Q: The target is nitrogen regulatory protein P-II from Bacillota: MKEVWAVIRMNKVTQTKKALIEKGFNGLTAMKVMGRGHSLRDLDKIPDVEDKHEEREMLLESMLKGGRLIPKRLLLLVVPDEDVQKAVQTIIEVNKEGHSGDGKIFVLPVADAARVRTGDRGEEAI

The starting antibody Fv, numbered sequentially along its heavy (H:) and light (L:) chains, is: VH: DVQLQESGPGLVKPSQSLSLTCTVTGYSITSARMSNWIRQFPGNKLEWMGYINFNGYIKYNPSLKSRISITRDTSKNQFFLQLNSVTTEDTATYYCAIENSSFAYWGQGTLVTVSA VL: DIVLTQSPTIMSVSPGEKVTLTCSASSSVSKYYLYWYQQKPGSSPKVWIYSGSKLASGVPARFSGSGSGTSYSLTISSMEAEDAASYFCLQDGLSSRTFGGGTKLELK

Folding the sequences together gives this model.
Amino acid sequence: MKEVWAVIRMNKVTQTKKALIEKGFNGLTAMKVMGRGHSLRDLDKIPDVEDKHEEREMLLESMLKGGRLIPKRLLLLVVPDEDVQKAVQTIIEVNKEGHSGDGKIFVLPVADAARVRTGDRGEEAI
Amino acid sequence: DVQLQESGPGLVKPSQSLSLTCTVTGYSITSARMSNWIRQFPGNKLEWMGYINFNGYIKYNPSLKSRISITRDTSKNQFFLQLNSVTTEDTATYYCAIENSSFAYWGQGTLVTVSA
Amino acid sequence: DIVLTQSPTIMSVSPGEKVTLTCSASSSVSKYYLYWYQQKPGSSPKVWIYSGSKLASGVPARFSGSGSGTSYSLTISSMEAEDAASYFCLQDGLSSRTFGGGTKLELK
């Protein structure tokens, strides 16, 4: 069993959840998280400070050096080993735009799972 | 060990509804990821009709969406196909199938002929 | 919908010859959604290859799958009599599931 851990854009959450449910993946958990925004696309959120070049330069430098944390979504699901690549591909296809910030997916081992209602273990629990 | 059996009328008149039952033994339909209906036309062309997955979500082939219905009865370990407003072009062998990522079990198929 | 085209419709091959069956997609399909099915006369189809290249349980090692994007292939390194069957590709993408038209592989 593996846990699929996807950090994705806020505006892609509903579509990603729908695609995963339609492909027969369940046990999906979603959390609000904060992540670094390093792409130039994040600069569109900086207020326009025309005629104040030095102030704009300082703001851009601060953003590039430390990076602002911006809202993201963490999606979690646990799948059998043979399902990992299909789950990952489903998330990629919904979220891919070809830009920095499209998201990252981590695949983590899961030693065991249990369903609280029934006591089922392993793959039966997911 | 795992067996699927399609059952229902082999002859249906045009404009009526086609109704089939898939009875599954040896495996729970709620343990399988997807429970599918597939048909094979004369000339061997295969068409996926739709599925109901283990959590009850249903997806249909868009070409059939206006006239197809898939349901299930988990207590009897059965799932069902209804195809409305049939024509002679719906004459085919109808299969049910259950699957997970590592396996697929298909029924033997049942021929349904649509003729006046 | 993604259209899968398999050509030729019928292929006759002598024992021991290498066989390559092709499946062309009308738009890009991830290999993780790409399946091959084998069907013998009088029987239902069986999963033969999944994820574009992985052999289903019990499939002989002489079979292989390859490809990406819009072009996929099933290869038999040396034709055996038991390999005579119809072969269908299937894509299981986000929008729908579609089968190719199939190739009937006959022993010459």

A: Every structure and binding outcome discussed here is computed, not measured.

Q: What happens with H:Arg33 to Leu and H:Tyr57 to Gly?

A: Predicted affinity decreases sharply. In the parent sequence, H:Arg33 in CDR-H1 forms a salt bridge with target Asp83, and H:Tyr57 in CDR-H2 hydrogen-bonds to target Glu22. Neither replacement side chain can make those bonds, and the candidate cannot be placed reliably.

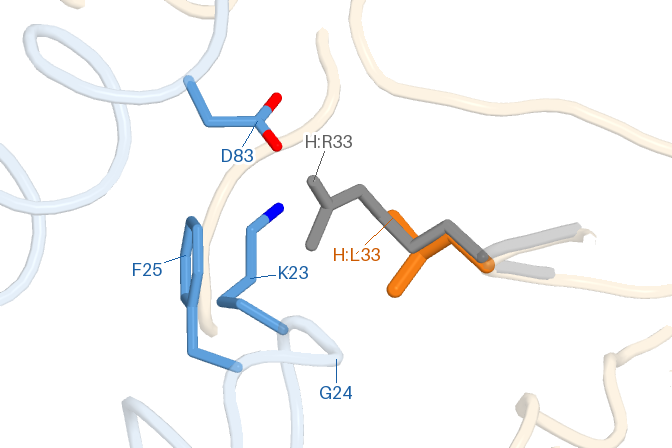
H:Arg33 to Leu is overlaid on the parent pose near target Gly24, Phe25 and Asp83, with old side chains gray, new ones orange and target residues blue. Dashes in these pictures mark polar contacts in a single prediction; some don't hold up in repeat predictions, and the text doesn't count them.

Q: And L:Ser30 to Thr with L:Tyr32 to Arg, in CDR-L1?

A: Predicted binding is much weaker. The serine hydrogen-bonds to target Gln89, and the tyrosine lies against Gln85 and Gln89. The candidate's pose is too uncertain to show what replaces these contacts.

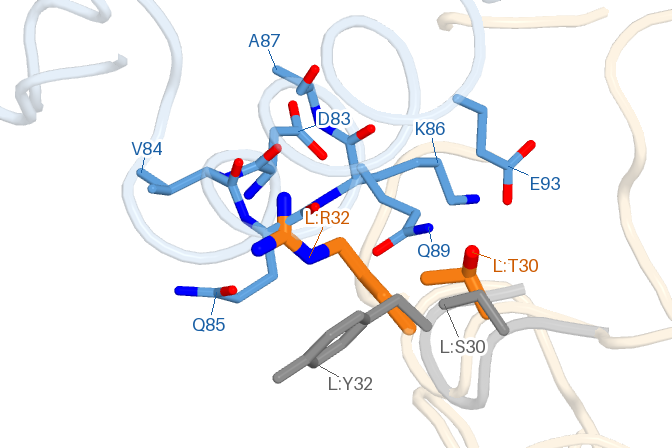
L:Ser30 to Thr and L:Tyr32 to Arg are overlaid on the parent pose near target Gln85 and Gln89.

Q: What about H:Arg33 to Val and H:Phe54 to Thr?

A: Predicted affinity is about unchanged. Valine gives up the salt bridge, and threonine in CDR-H2 only grazes target Gly24 and Asn26, where phenylalanine rested. Neighbouring H:Asn55 gains a hydrogen bond to the target's Phe25 backbone, which may compensate.

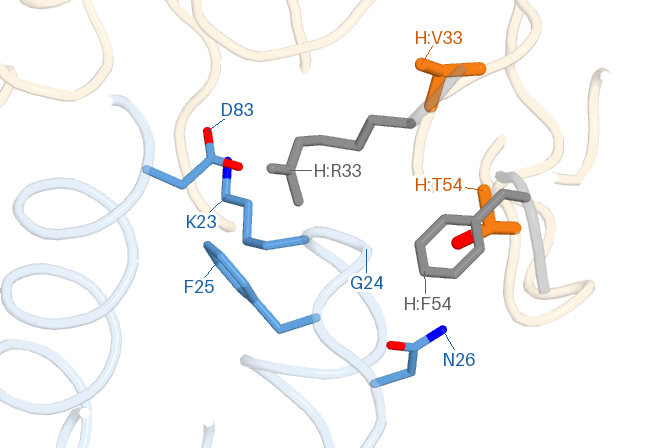
H:Arg33 to Val and H:Phe54 to Thr appear with target Gly24, Asn26 and Asp83.

Q: How do H:Ser102 to Asn and L:Tyr33 to Trp fare?

A: Predicted affinity increases, and this candidate becomes the parent sequence. Tryptophan in CDR-L1 keeps the tyrosine's packing on target Lys86, Gln89 and Glu93, reaches Lys23, and hydrogen-bonds to Glu93 instead of Thr90. Its broader ring plausibly suits these long side chains. H:102 in CDR-H3 only brushes target Glu82 either way, though neither edit is tested alone.

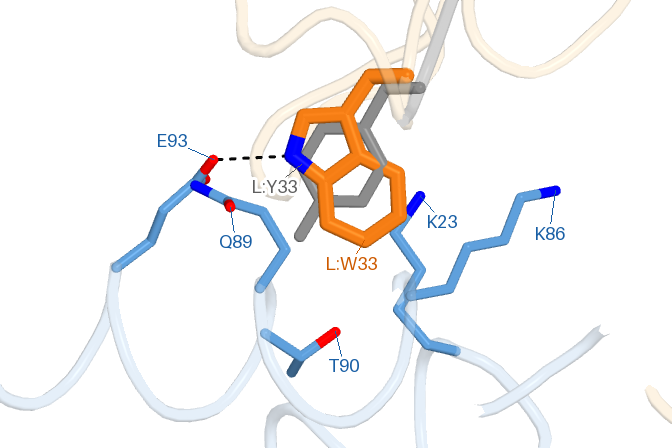
L:Tyr33 to Trp appears with target Lys23, Lys86, Gln89, Thr90 and Glu93.

Q: Next, L:Ser30 to Thr with L:Gly93 to Trp?

A: Predicted binding is weaker. The new tryptophan in CDR-L3 adds packing on target Gln89, Thr90 and Glu93, but threonine loses the serine's hydrogen bond to Gln89. L:Trp33 also loses Gln89, suggesting that the two rings compete for space.

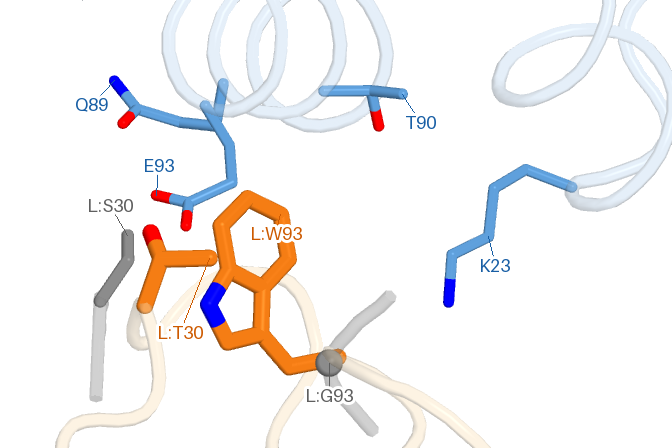
L:Gly93 to Trp and L:Ser30 to Thr appear with target Gln89, Thr90 and Glu93.

Q: What do H:Arg33 to Lys and H:Met34 to Phe do?

A: They make predicted binding stronger, and both pass into the parent sequence. Lysine preserves the salt bridge to target Asp83. Phenylalanine covers target Gly24 as well as the Lys23 that methionine touched, perhaps because a flat ring fits against glycine's exposed backbone.

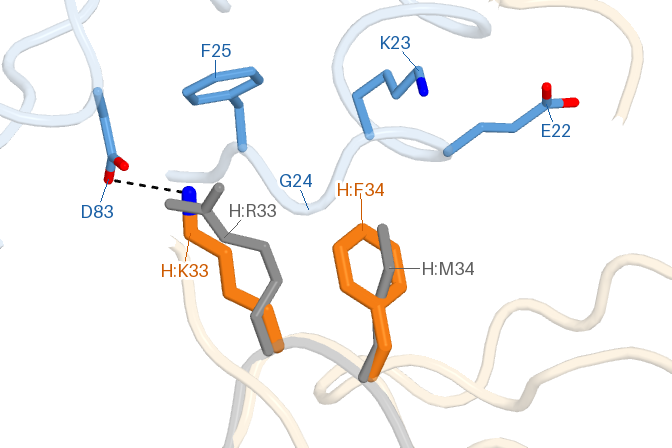
H:Arg33 to Lys and H:Met34 to Phe appear with target Lys23, Gly24 and Asp83.

Q: And H:Ser101 to Val with L:Gly93 to Asp?

A: A large decrease in predicted affinity follows. Valine in CDR-H3 touches target Lys86 but cannot replace the serine's hydrogen bond to Asp83. Aspartate keeps the glycine's backbone bond to target Lys23, yet adds charge without a new partner. Either could be costly.

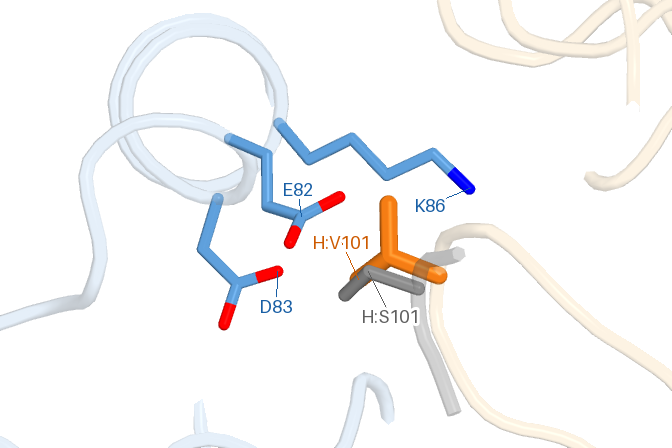
H:Ser101 to Val appears with target Glu82, Asp83 and Lys86.

Q: What about H:Phe34 to Leu and H:Phe54 to Asn?

A: Predicted binding stays roughly level. Leucine loses the ring's contacts with target Lys23 and Gly24. Asparagine trades packing on target Asn26 for a bond to the Gly24 backbone, while H:Asn53 and H:Asn55 gain backbone partners too. Loss and gain may cancel.

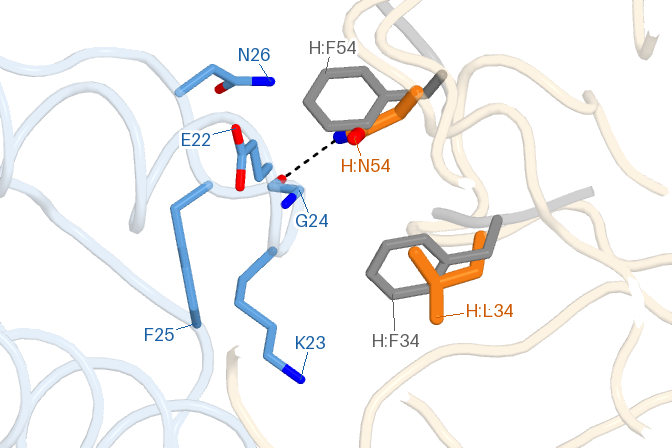
H:Phe34 to Leu and H:Phe54 to Asn appear with target Lys23, Gly24 and Asn26.

Q: How about H:Lys33 to Arg with H:Asn53 to His?

A: Predicted affinity decreases. Arginine keeps the bridge to target Asp83 and adds contacts. Histidine bonds to the target backbone at Gly24 rather than Ile21, and H:Phe54 loses Gly24, so the bulkier residue may crowd CDR-H2.

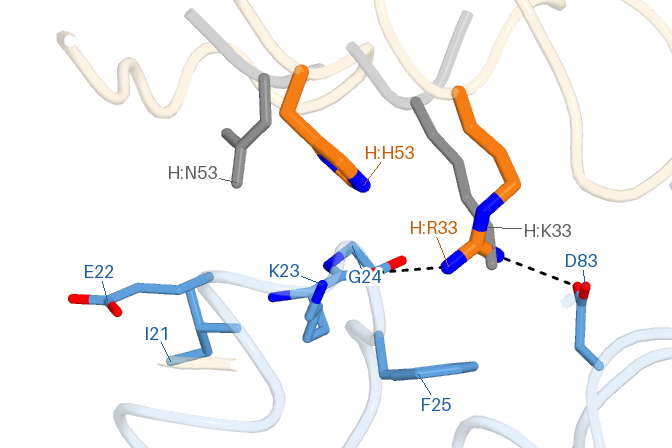
H:Lys33 to Arg and H:Asn53 to His appear with target Ile21, Gly24 and Asp83.

Q: And H:Phe54 to Asn with H:Phe103 to Thr?

A: Predicted binding is stronger, giving a new parent sequence. H:Asn54 again bonds to the target's Gly24 backbone, and its neighbours gain backbone bonds at Ile21 and Glu22, this time with H:Phe34 retained. Small amides seem to suit this exposed main chain. H:103 in CDR-H3 makes no lasting target contact before or after, so any contribution is probably indirect.

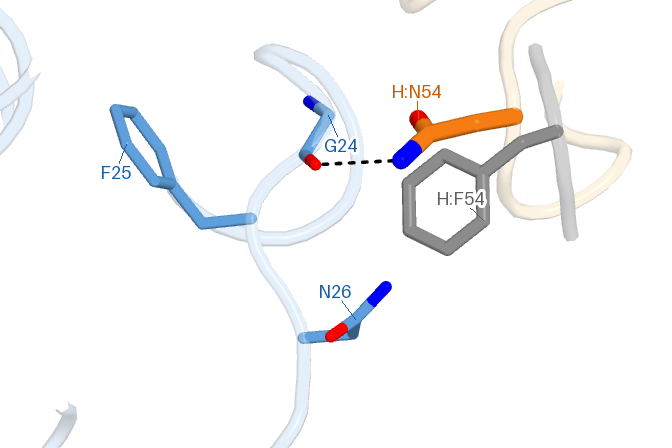
H:Phe54 to Asn appears with target Gly24, Phe25 and Asn26.

Q: What comes of L:Asp92 to Trp and L:Leu94 to Tyr, in CDR-L3?

A: The result is weaker predicted binding. Tryptophan touches target Lys86 but sacrifices the aspartate's salt bridge to Lys23. Tyrosine hydrogen-bonds to target Glu93 but loses the leucine's packing on Lys23 and Thr90. Loosening the hold on Lys23 may outweigh the additions.

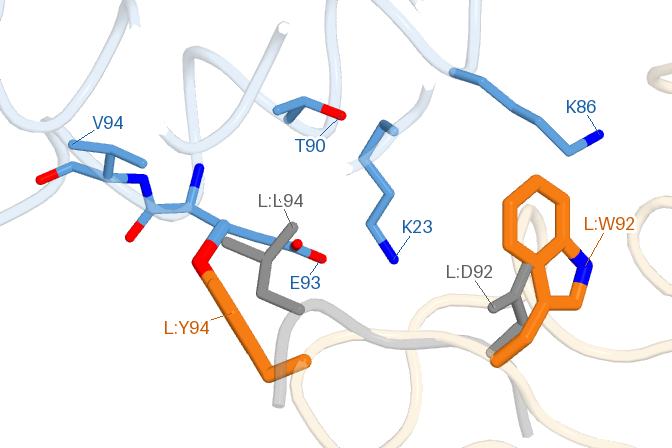
L:Asp92 to Trp and L:Leu94 to Tyr appear with target Lys23, Lys86, Thr90 and Glu93.

Q: And H:Lys33 to Tyr with L:Tyr32 to Pro?

A: Predicted affinity decreases steeply. The salt bridge to target Asp83 becomes a neutral hydrogen bond. Proline still touches target Gln85 and Gln89 but lacks the tyrosine's bond to Gln85, and may strain the loop.

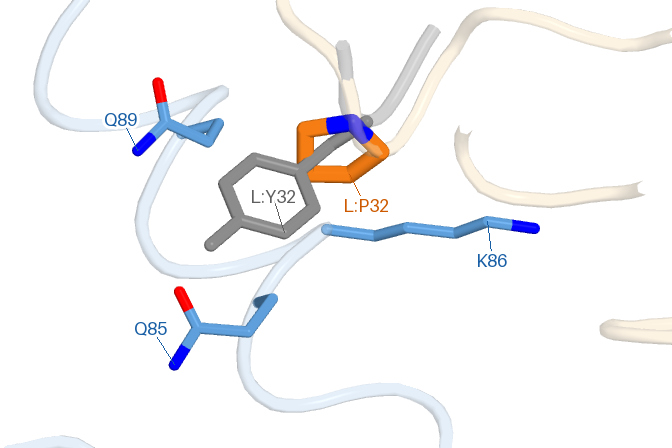
L:Tyr32 to Pro appears with target Gln85, Lys86 and Gln89.

Q: What about H:Asn55 to Tyr and L:Tyr35 to Gly?

A: Predicted binding is weaker. The new tyrosine rests on target Gly24 and Asn26, giving up the asparagine's hydrogen bonds to Asn26 and the backbone of Ile21 and Phe25. Glycine in CDR-L1 removes a bond to target Lys86. Both losses plausibly matter.

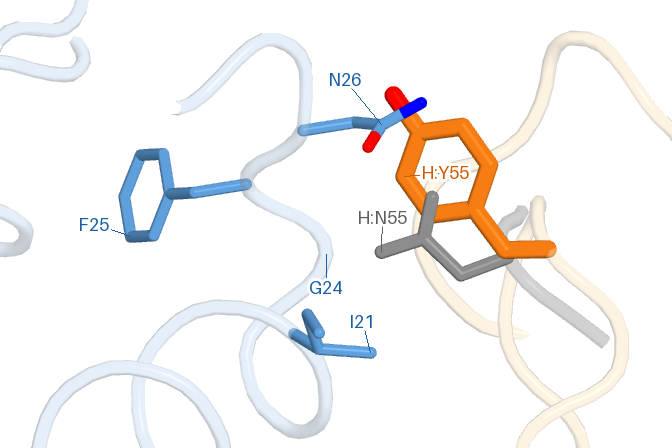
H:Asn55 to Tyr appears with target Ile21, Gly24, Phe25 and Asn26.

Q: How do H:Phe34 to Trp and H:Asn102 to Gly compare?

A: They bring a large decrease in predicted affinity. Tryptophan touches target Lys23 just as phenylalanine does. Glycine removes the hydrogen bond that H:Asn102 now makes to target Lys86 and may loosen CDR-H3, though the contacts hardly explain so large a drop.

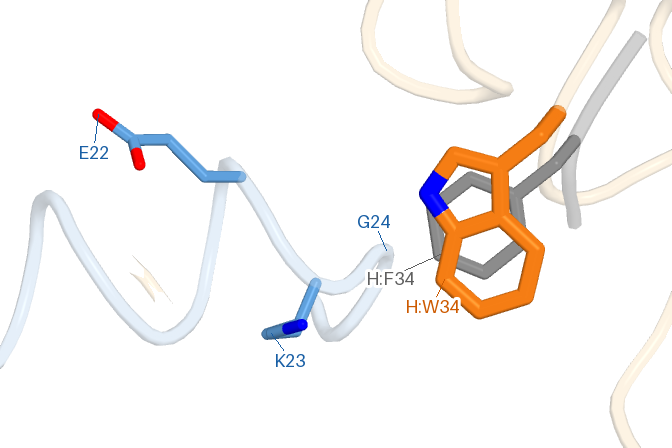
H:Phe34 to Trp appears with target Glu22, Lys23 and Gly24.

Q: And H:Ser101 to Lys with L:Tyr32 to Arg?

A: Predicted affinity decreases. Lysine exchanges the serine's bond to target Asp83 for salt bridges to Glu82 and Glu123, while arginine preserves the tyrosine's contacts with Gln85 and Gln89. The cause is unclear, although exposed salt bridges often contribute little.

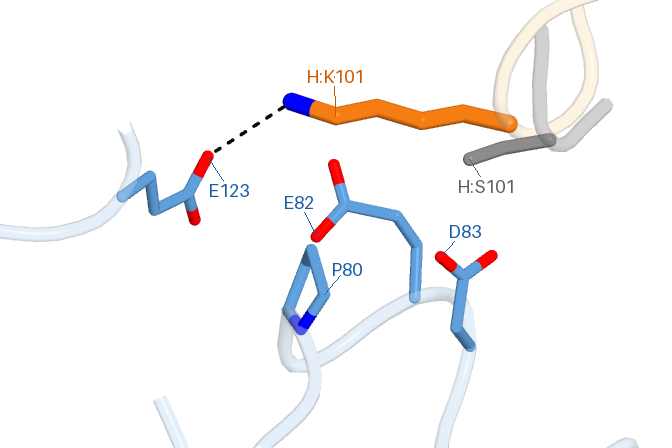
H:Ser101 to Lys appears with target Glu82, Asp83 and Glu123.

Q: What happens with L:Trp33 to His and L:Leu94 to His?

A: Predicted binding is far weaker. L:His33 keeps only target Lys86 among the tryptophan's partners, and L:His94 loses the leucine's contacts with Lys23, Thr90 and Glu93. These polar rings apparently cannot cover the same surface.

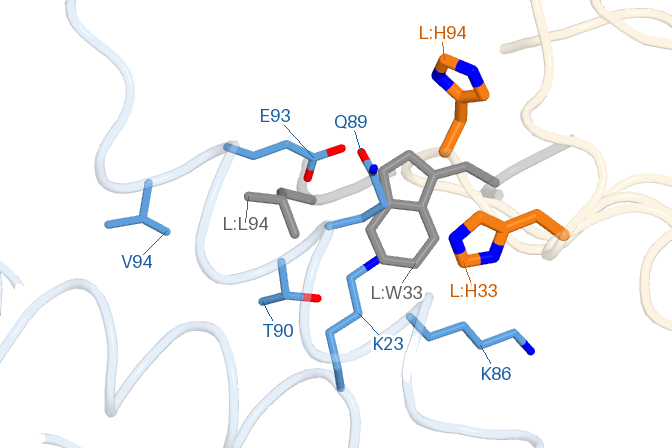
L:Trp33 to His and L:Leu94 to His appear with target Lys23, Lys86, Thr90 and Glu93.

Q: Which design is best overall?

A: The one carrying H:Lys33, H:Phe34, H:Asn54, H:Asn102, H:Thr103 and L:Trp33. Its modelled interface is confident, and predicted binding is much stronger than at the start. Its sequence is: VH: DVQLQESGPGLVKPSQSLSLTCTVTGYSITSAKFSNWIRQFPGNKLEWMGYINNNGYIKYNPSLKSRISITRDTSKNQFFLQLNSVTTEDTATYYCAIENSNTAYWGQGTLVTVSA VL: DIVLTQSPTIMSVSPGEKVTLTCSASSSVSKYWLYWYQQKPGSSPKVWIYSGSKLASGVPARFSGSGSGTSYSLTISSMEAEDAASYFCLQDGLSSRTFGGGTKLELK

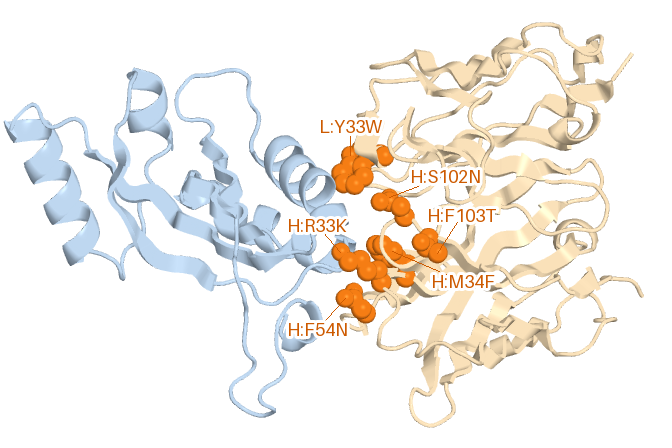
The final complex shows the target in pale blue, the binder in pale orange and the changed side chains as orange spheres.

Q: What does this target want from a binder?

A: The predictions favor asparagines at H:53 to H:55 to bond with the target backbone from Ile21 to Phe25, with H:Tyr57 beside target Glu22. They favor H:Phe34, L:Trp33 and L:Leu94 packed around target Lys23, with L:Asp92 pairing its charge. On the target's helix, Asp83 suits H:Lys33 and H:Ser101, Gln85 suits L:Tyr32, and Lys86 suits hydrogen bonds from H:Asn102 and L:Tyr35.

Because edits come in pairs, individual credit is uncertain. Still, the predictions argue against bulky rings at H:53, H:55 or in CDR-L3, replacing L:Gly93, and swapping hydrogen-bonding side chains for glycine or proline. Extra contacts seldom seem to repay the loss of existing polar bonds.